Fitting an antibody to a helix-turn-helix regulator

A lysine on a loop, surrounded by antibody aspartates, is the most distinctive residue of this site on a helix-turn-helix transcriptional regulator from Enterobacterales. The binder is an antibody Fv, made of VH and VL chains. All structures and outcomes here are computed predictions, untested by experiment.

Target sequence: MDKKYKIIRAREVMNLIGFRARSSFDYFYKDPENHFPAPVNITKSRYGWVSSEVDAWLAERLEARGRNNPGKDA

Starting design: VH: QVQLQESGPGLVKPSETLSLTCAVSGYSIASDSLLGWIRQPPGKGLEWIGSIDDEDNTYYNPSLKSRVTISVDTSKNQFSLKLSSVTAADTAVYYCAGYFRESPDSDNWGQGTLVTVSS VL: QSVLTQPPSVSAAPGQKVTISCSGSSSNDDDDYISWYQQLPGTAPKKLIYDDDFRPSGIPDRFSGSKSGTSATLGITGLQTGDEADYYCGTLDITDKWVFGGGTKLEIK

Backbone model:
């Protein structure tokens, strides 16, 4: 049974969720109202985000968009 | 926004202990941080002396380890350096610095303080 | 312990571009986050780049960082005479020890 945790760094996370400014991303992920996954510490200098947790957070946002925009009529 | 400021005597006699304190403002050193001392002999490069983290783990340059003690006082938001048995080779500008992983934009250095070891 | 190697000096004319290299000594250095510092004469080091390629607030975009494998590079475009300084790369290694390069003197000629 393979269990894989992929750690991605801030630039990759920013690209995935559409942030260009590091300071904006920093404020965003630290705001508890956004429920963004917290980073994982490997060492004092080496940290990152678990890719599947970022994906799950995005999936919840896509579900919320579906609730707010149920199928269009013609 | 984070500021660090060294203080301590600028002149130390050979064989005595060099003692410096760094006051930190704008960030709680009890938070996720790694606090360090770096020195620079006149005209030379940067030499890391040692560090202490928010869990009280210490890290020392192996070439200095037997002479170095770094400690933290979270109630004063300060950390300190003691370097024992100094010689003229320990004359340098001493900097305190912080690695603040939660605020990497805020990794700051103090202004530095010259410590001269002279008989 | 990790070693970061920098050229002792580089030079360029005003308005030109320069790059300063910072090479690690082992494969573990691939994963290190590299910072770059500028030290003007008589001053404390100032952070120019963190986490390989991010600029702190207030650092102009003519300063850039990049990293490929164990090699990191600081790029400076539109060189000005005020850029004449010593430049250091630095990191925390896998054992959480601070490591600095030997420094590079930038001469503007």
């Amino acid at each position: 049974m393979d269990k894989k945790y992929k750690i991605i760094r801030a630039r990759e996370v920013m690209n995935l969720i559409g942030f260009r400014a590091r300071s904006s991303f920093d404020y965003f992920y630290k705001d508890p109202e956004n429920h963004f996954p917290a980073p994982v510490n490997i060492t004092k200098s080496r940290y990152g985000w678990v890719s599947s947790e970022v994906d799950a957070w995005l999936a919840e946002r896509l579900e919320a968009r579906g609730r707010n925009n149920p199928g269009k009529d013609a | 926004q984070v500021q660090l400021q060294e203080s301590g005597p600028g002149l130390v006699k050979p064989s005595e202990t060099l003692s410096l304190t760094c006051a930190v403002s704008g960030y709680s050193i009890a938070s996720d941080s790694l606090l360090g001392w770096i020195r620079q002999p006149p005209g030379k490069g940067l030499e890391w002396i040692g560090s202490i983290d928010d869990e009280d783990n210490t890290y020392y340059n192996p070439s200095l380890k037997s002479r170095v003690t770094i400690s933290v006082d979270t109630s004063k938001n300060q950390f300190s350096l003691k370097l024992s048995s100094v010689t003229a080779a320990d004359t340098a500008v001493y900097y305190c610095a912080g690695y603040f992983r939660e605020s990497p934009d805020s990794d700051n250095w103090g202004q530095g303080t010259l410590v001269t070891v002279s008989s | 312990q990790s070693v970061l190697t920098q050229p002792p000096s580089v030079s360029a004319a005003p308005g030109q571009k320069v790059t300063i290299s910072c090479s690690g000594s082992s494969s573990n250095d691939d994963d290190d986050y590299i910072s770059w510092y500028q030290q003007l004469p008589g001053t404390a080091p100032k952070k120019l780049i963190y986490d390989d390629d991010f600029r702190p607030s207030g650092i102009p975009d003519r300063f850039s960082g990049s990293k490929s494998g164990t090699s990191a590079t600081l790029g400076i475009t539109g060189l000005q005479t005020g850029d004449e300084a010593d430049y250091y790369c630095g990191t925390l290694d896998i054992t959480d020890k601070w490591v600095f390069g030997g420094g590079t003197k930038l001469e503007i000629k």

Numbering is sequential along each chain, not by an antibody scheme. Binder residues are marked VH or VL, and unmarked residues are the target's.

The lysine, Lys44, begins in salt bridges with VH Asp32, VH Asp53 and VH Asp54. VL aspartates likewise meet Arg9, Arg11, Arg22 and Arg46. Among these charges, VL Tyr33 lies against Arg9 and the stretch from Ser45 to Tyr47, while VH Arg101 reaches Asn41.

Round 1 combines VH Glu102Gln with VL Leu92Ile, and the pair is predicted to be advantageous. In CDR-H3, the glutamine removes a negative charge but keeps the backbone hydrogen bond to Lys30. In CDR-L3, the isoleucine keeps the leucine's packing and backbone hydrogen bond with Ser45. Elsewhere, VH Asp53 loses its salt bridge, so the contacts do not explain the gain. Both mutations enter the running best.

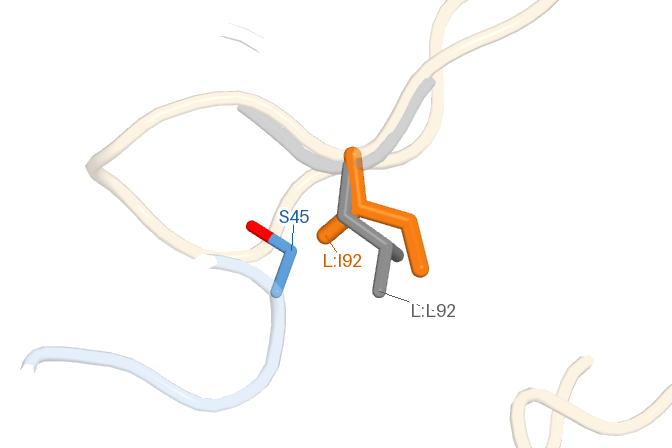
VL Leu92Ile beside Ser45, with the old side chain gray, the new one orange and the target blue. In every panel, a dashed line is a polar contact in that particular model; some don't hold up in repeat predictions, and the text doesn't count them.

Round 2 makes VH Ser31Asp, which is predicted to be tolerated, with essentially no change. Neither side chain at this CDR-H1 position makes lasting contact with the target, so the added charge presumably finds no partner. The running best keeps its serine.

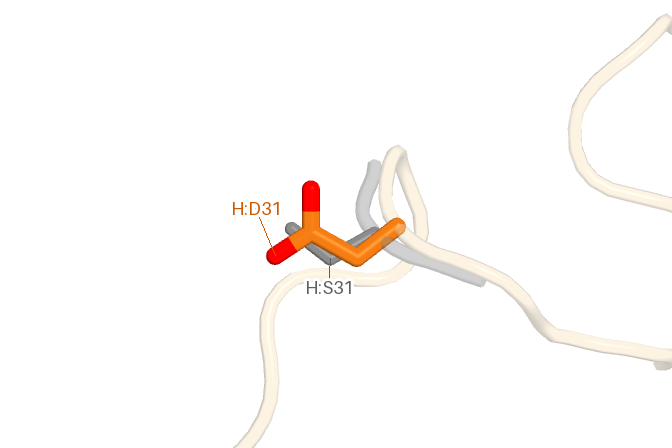
VH Ser31Asp, with no target residue near enough to draw.

In round 3, VH Leu34Phe, VL Tyr50Asn, VL Asp53Ala and VL Ile92Val together are predicted to be severely damaging. The original residues contact Lys44, Arg22, Arg11 and Ser45, respectively. Removing both a ring beside Arg22 and an acid paired with Arg11 could be costly, but the variant cannot be placed reliably on the target, leaving the cause open.

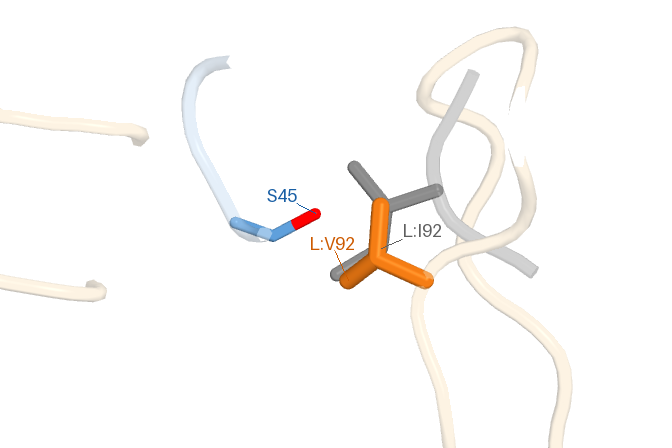
VL Ile92Val next to Ser45.

Round 4 brings VH Arg101Phe, VL Asp29Phe, VL Tyr33Glu and VL Ile92Leu, a set predicted to be highly damaging. No dependable complex emerges. At VH 101, a phenylalanine side chain cannot reproduce the arginine's hydrogen bonds to Asn41 and the backbone of Thr43 and Lys44. At VL 33, glutamate lacks the ring that rests on Arg9 and Tyr47. Either loss may contribute.

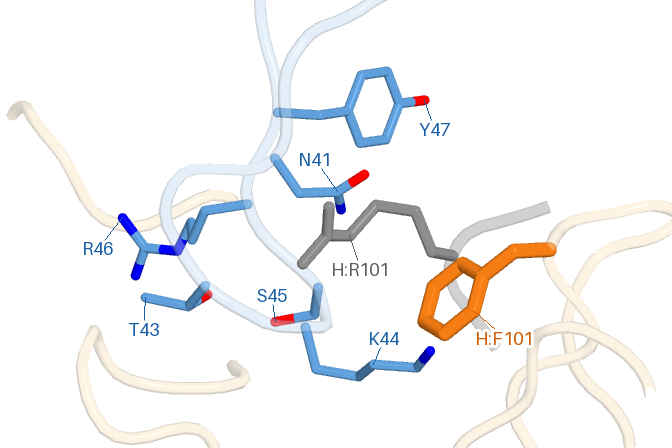
VH Arg101Phe with Asn41 and the stretch from Thr43 to Tyr47.

VH Glu55Asp and VH Tyr99Arg, paired in round 5, are predicted to be damaging. The aspartate gains a salt bridge to Lys44, which the glutamate only grazes. However, the tyrosine's packing against Lys44 and Ser45 gives way to an arginine that merely brushes Ser45. Trading a ring for a positive charge near a lysine plausibly outweighs the new bridge.

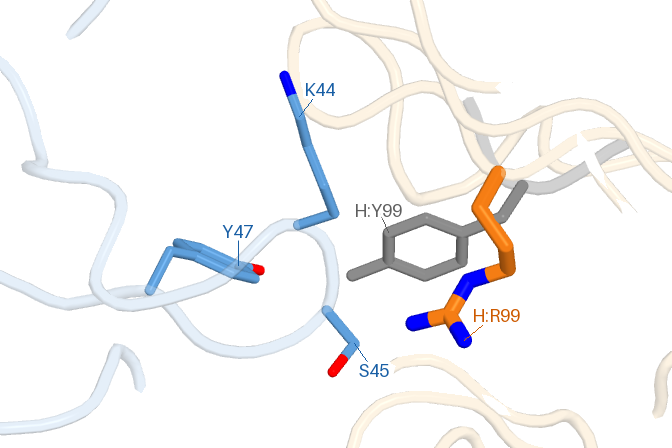
VH Tyr99Arg near Lys44, Ser45 and Tyr47.

Round 6, with VL Tyr33Glu and VL Ile94Asp, is also predicted to be damaging. The glutamate pairs with Arg9 but gives up the tyrosine's packing and its hydrogen bond to the Tyr47 backbone. VL Asp52 meanwhile loses Arg9, so one salt bridge simply replaces another. At VL 94, aspartate hardly reaches Arg46, where isoleucine fits closely. Arginines offer broad surfaces as well as charge, and covering them seems to matter here.

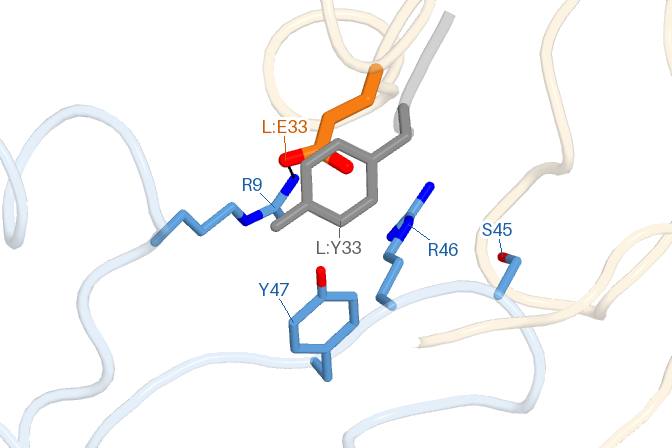
VL Tyr33Glu among Arg9, Ser45, Arg46 and Tyr47.

Round 7 introduces VH Arg101Tyr, VL Asp31Glu, VL Asp53Glu and VL Asp96Gly, and the predicted effect is severely damaging. The changes involve the VH hydrogen bond to Asn41 and the VL contacts with Arg9, Arg11 and Lys44. A rigid ring may suit the space by Asn41 poorly, and glycine has no side chain to lay against Lys44, but there is no trustworthy arrangement in which to check either idea.

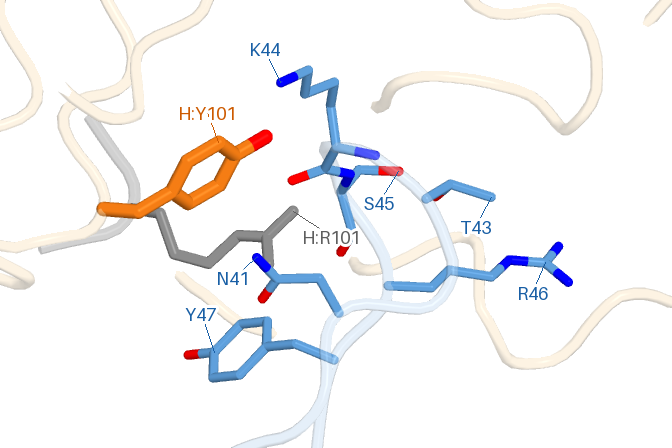
VH Arg101Tyr overlaid on the earlier design's pose, near Asn41, Lys44 and Tyr47.

The lone mutation of round 8, VL Asp51Gly, is predicted to be highly damaging. This CDR-L2 aspartate forms a salt bridge with Arg22 and a hydrogen bond with Tyr47, and glycine does neither. The losses spread: VL Tyr33 stops packing against Tyr47, and VL Asn28 and VL Ile92 lose backbone hydrogen bonds to Arg46 and Ser45. The aspartate appears to help seat VL as a whole.

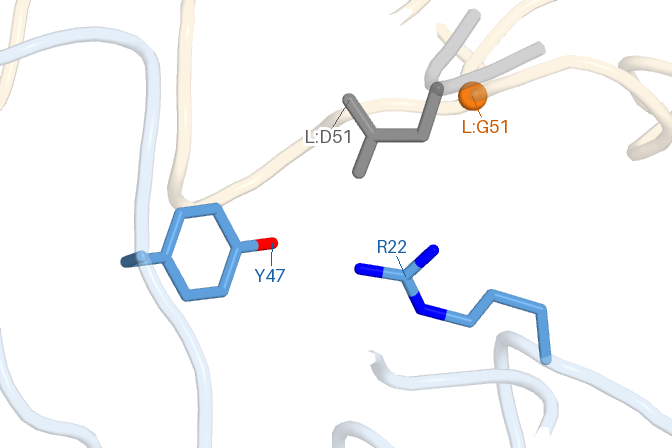
VL Asp51Gly with Arg22 and Tyr47.

Round 9 joins VH Ser31Asp, VH Arg101Phe, VL Tyr33Glu and VL Ile92Leu, which are predicted to be severely damaging. The last three recur from round 4, and again the binder finds no convincing placement. Since the first is tolerated alone, suspicion falls on the shared trio, which disturbs the contacts around Asn41, Arg9 and Ser45.

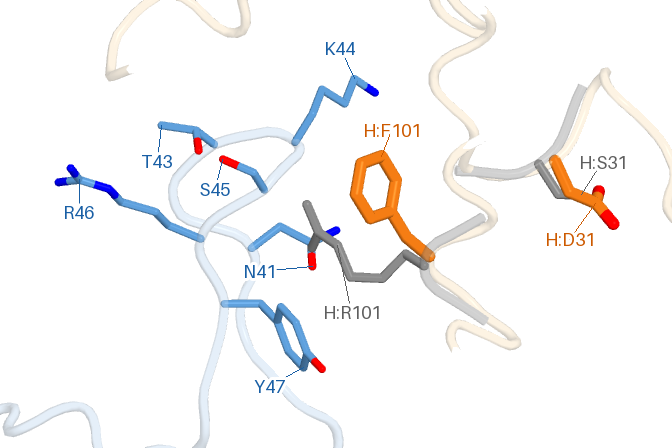
VH Arg101Phe and VH Ser31Asp on the earlier design's pose, with Asn41 and Thr43 to Tyr47.

For VL Phe54Leu with VL Ile92Met, in round 10, the predicted result is highly damaging. The phenylalanine spans a helical patch of Ala10, Arg11, Met14 and Arg22. Leucine may cover it less well, and flexible methionine may sit less firmly on Ser45 than isoleucine. The modelled complex is too uncertain to separate these possibilities.

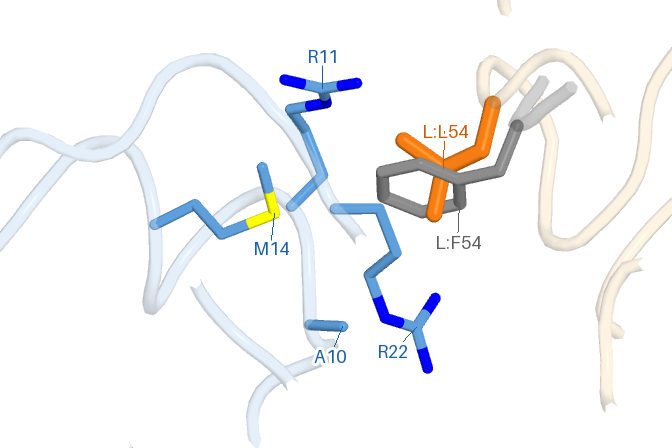
VL Phe54Leu against Ala10, Arg11, Met14 and Arg22.

Round 11 makes VH Ser106Gly, predicted to be advantageous. Neither residue holds on to the target, so the effect is probably indirect, with glycine's backbone freedom letting CDR-H3 settle differently. VH Asp32 gains a salt bridge to Lys44, and VH Tyr99 a hydrogen bond to the Ser45 backbone. Tyr47 loses its packing with VL Tyr33 and its hydrogen bond with VL Asp51, suggesting that those contacts are dispensable. The glycine joins the running best.

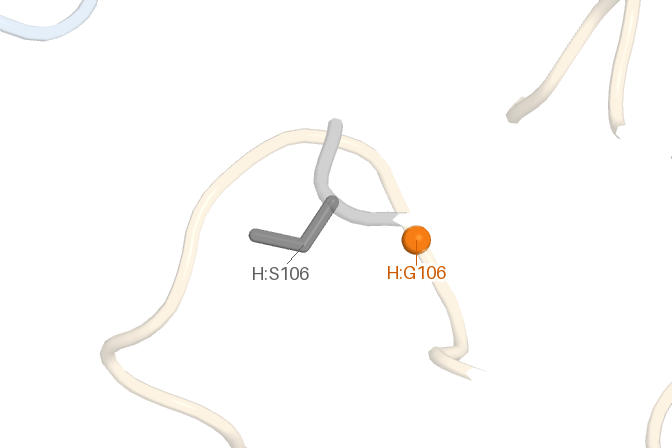
VH Ser106Gly, with the old binder overlaid on the new pose and no target residue in range.

In round 12, VH Tyr99Phe and VH Arg101Phe are predicted to be severely damaging. Without its hydroxyl, VH 99 loses both the bond to Ser45 and its packing. The new ring at VH 101 lies against Lys44 and Ser45 instead, leaving Asn41 and Tyr47. Nonpolar contact seems a poor substitute for the hydrogen bonds of this loop.

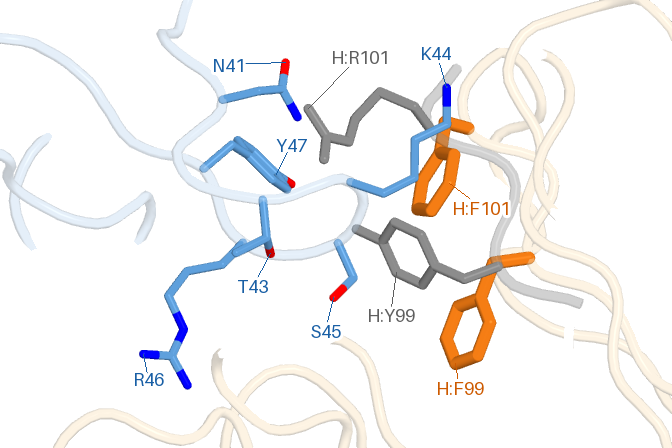
VH Tyr99Phe and VH Arg101Phe near Asn41, Lys44, Ser45 and Tyr47.

Round 13 combines VH Asp53Thr, VL Asp32Tyr, VL Tyr33Gly and VL Asp96Tyr, and is predicted to be highly damaging. It removes acids that rest against Lys44, the acid paired with Arg46, and the ring covering Arg9 and Arg46. Losing charge and surface together is a likely cause, though no reliable new contacts can be read.

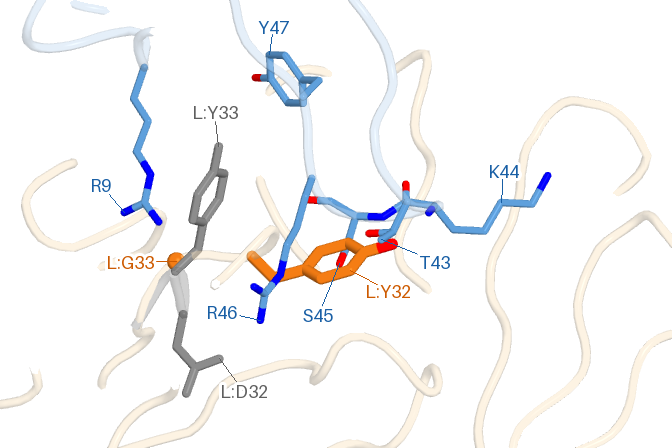
VL Tyr33Gly and VL Asp32Tyr on the earlier design's pose, with Arg9 and Thr43 to Tyr47.

VH Arg101Leu and VL Tyr33Asp make up round 14, predicted to be severely damaging. Leucine only skims Asn41, with no polar group to replace the arginine's hydrogen bond. The aspartate behaves like the glutamate of round 6, gaining Arg9 as VL Asp52 loses it and forfeiting the ring's packing. Both mutations may share in the decline.

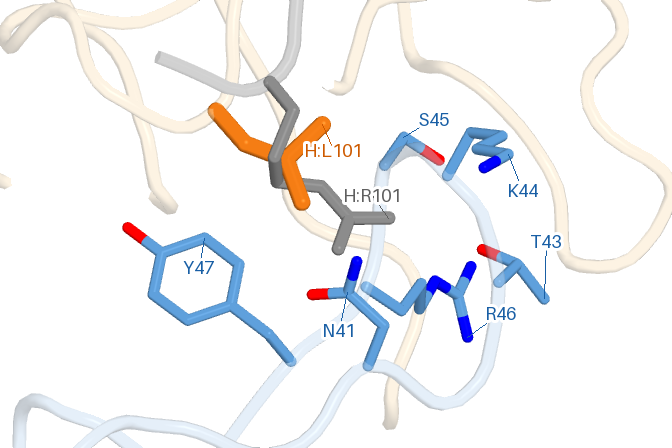
VH Arg101Leu beside Asn41 and Thr43 to Tyr47.

Round 15 brings VH Glu55Asp, VH Arg101Asn, VL Asp29Phe and VL Asp31Pro, together predicted to be advantageous. VH Asp55 bridges to Lys44 as in round 5, now with VH Tyr99 intact. VH Asn101 preserves the hydrogen bond to Asn41, and its smaller size may make room for VH Gln102, which now bonds to Asn41 and settles against Pro39 and Tyr47. Neither new VL residue makes steady contact, and CDR-L1 loses hydrogen bonds to Arg9, Arg46 and Tyr47 and its salt bridge to Arg46. No single mutation can take the credit, and all four are kept.

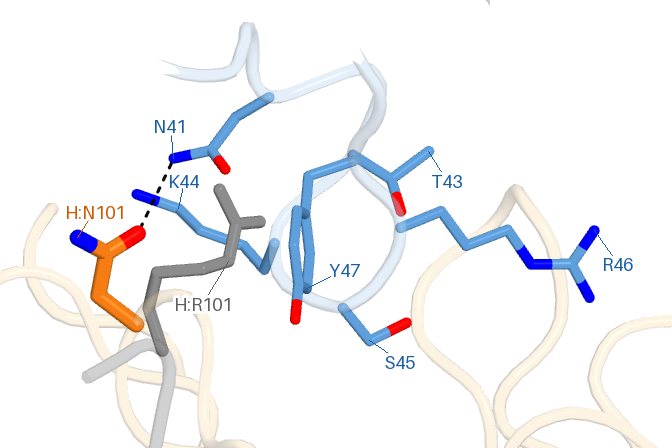
VH Arg101Asn with Asn41 and Thr43 to Tyr47.

This design is the overall best, and its changes together are predicted to be highly advantageous over the start. It carries Glu55Asp, Arg101Asn, Glu102Gln and Ser106Gly in VH, and Asp29Phe, Asp31Pro and Leu92Ile in VL.

Final design: VH: QVQLQESGPGLVKPSETLSLTCAVSGYSIASDSLLGWIRQPPGKGLEWIGSIDDDDNTYYNPSLKSRVTISVDTSKNQFSLKLSSVTAADTAVYYCAGYFNQSPDGDNWGQGTLVTVSS VL: QSVLTQPPSVSAAPGQKVTISCSGSSSNFDPDYISWYQQLPGTAPKKLIYDDDFRPSGIPDRFSGSKSGTSATLGITGLQTGDEADYYCGTIDITDKWVFGGGTKLEIK

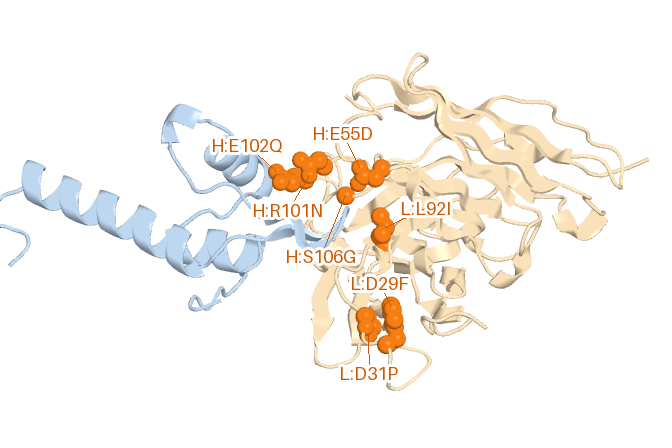
The final complex, with the target pale blue, the binder pale orange and side chains that differ from the start as orange spheres.

For this target, the predictions favor well-placed acids alongside broad packing surfaces. VH Asp54 and VH Asp55 pair with Lys44, VL Asp32 and VL Asp52 with Arg9, and VL Asp53 with Arg11. VL Asp51, facing Arg22, has the clearest support, because its removal is tested alone. Aromatic rings are favored at VH 99, VL 33 and VL 54, and isoleucines at VL 92 and VL 94 cover Ser45 and Arg46, although this evidence comes from combined mutations.

In CDR-H3, the predictions favor polar side chains at VH 101 and VH 102 that can hydrogen-bond to Asn41, and glycine at VH 106. They disfavor designs with an aromatic or leucine at VH 101, and designs that trade a packing ring for a charge, even when that charge complements the target's.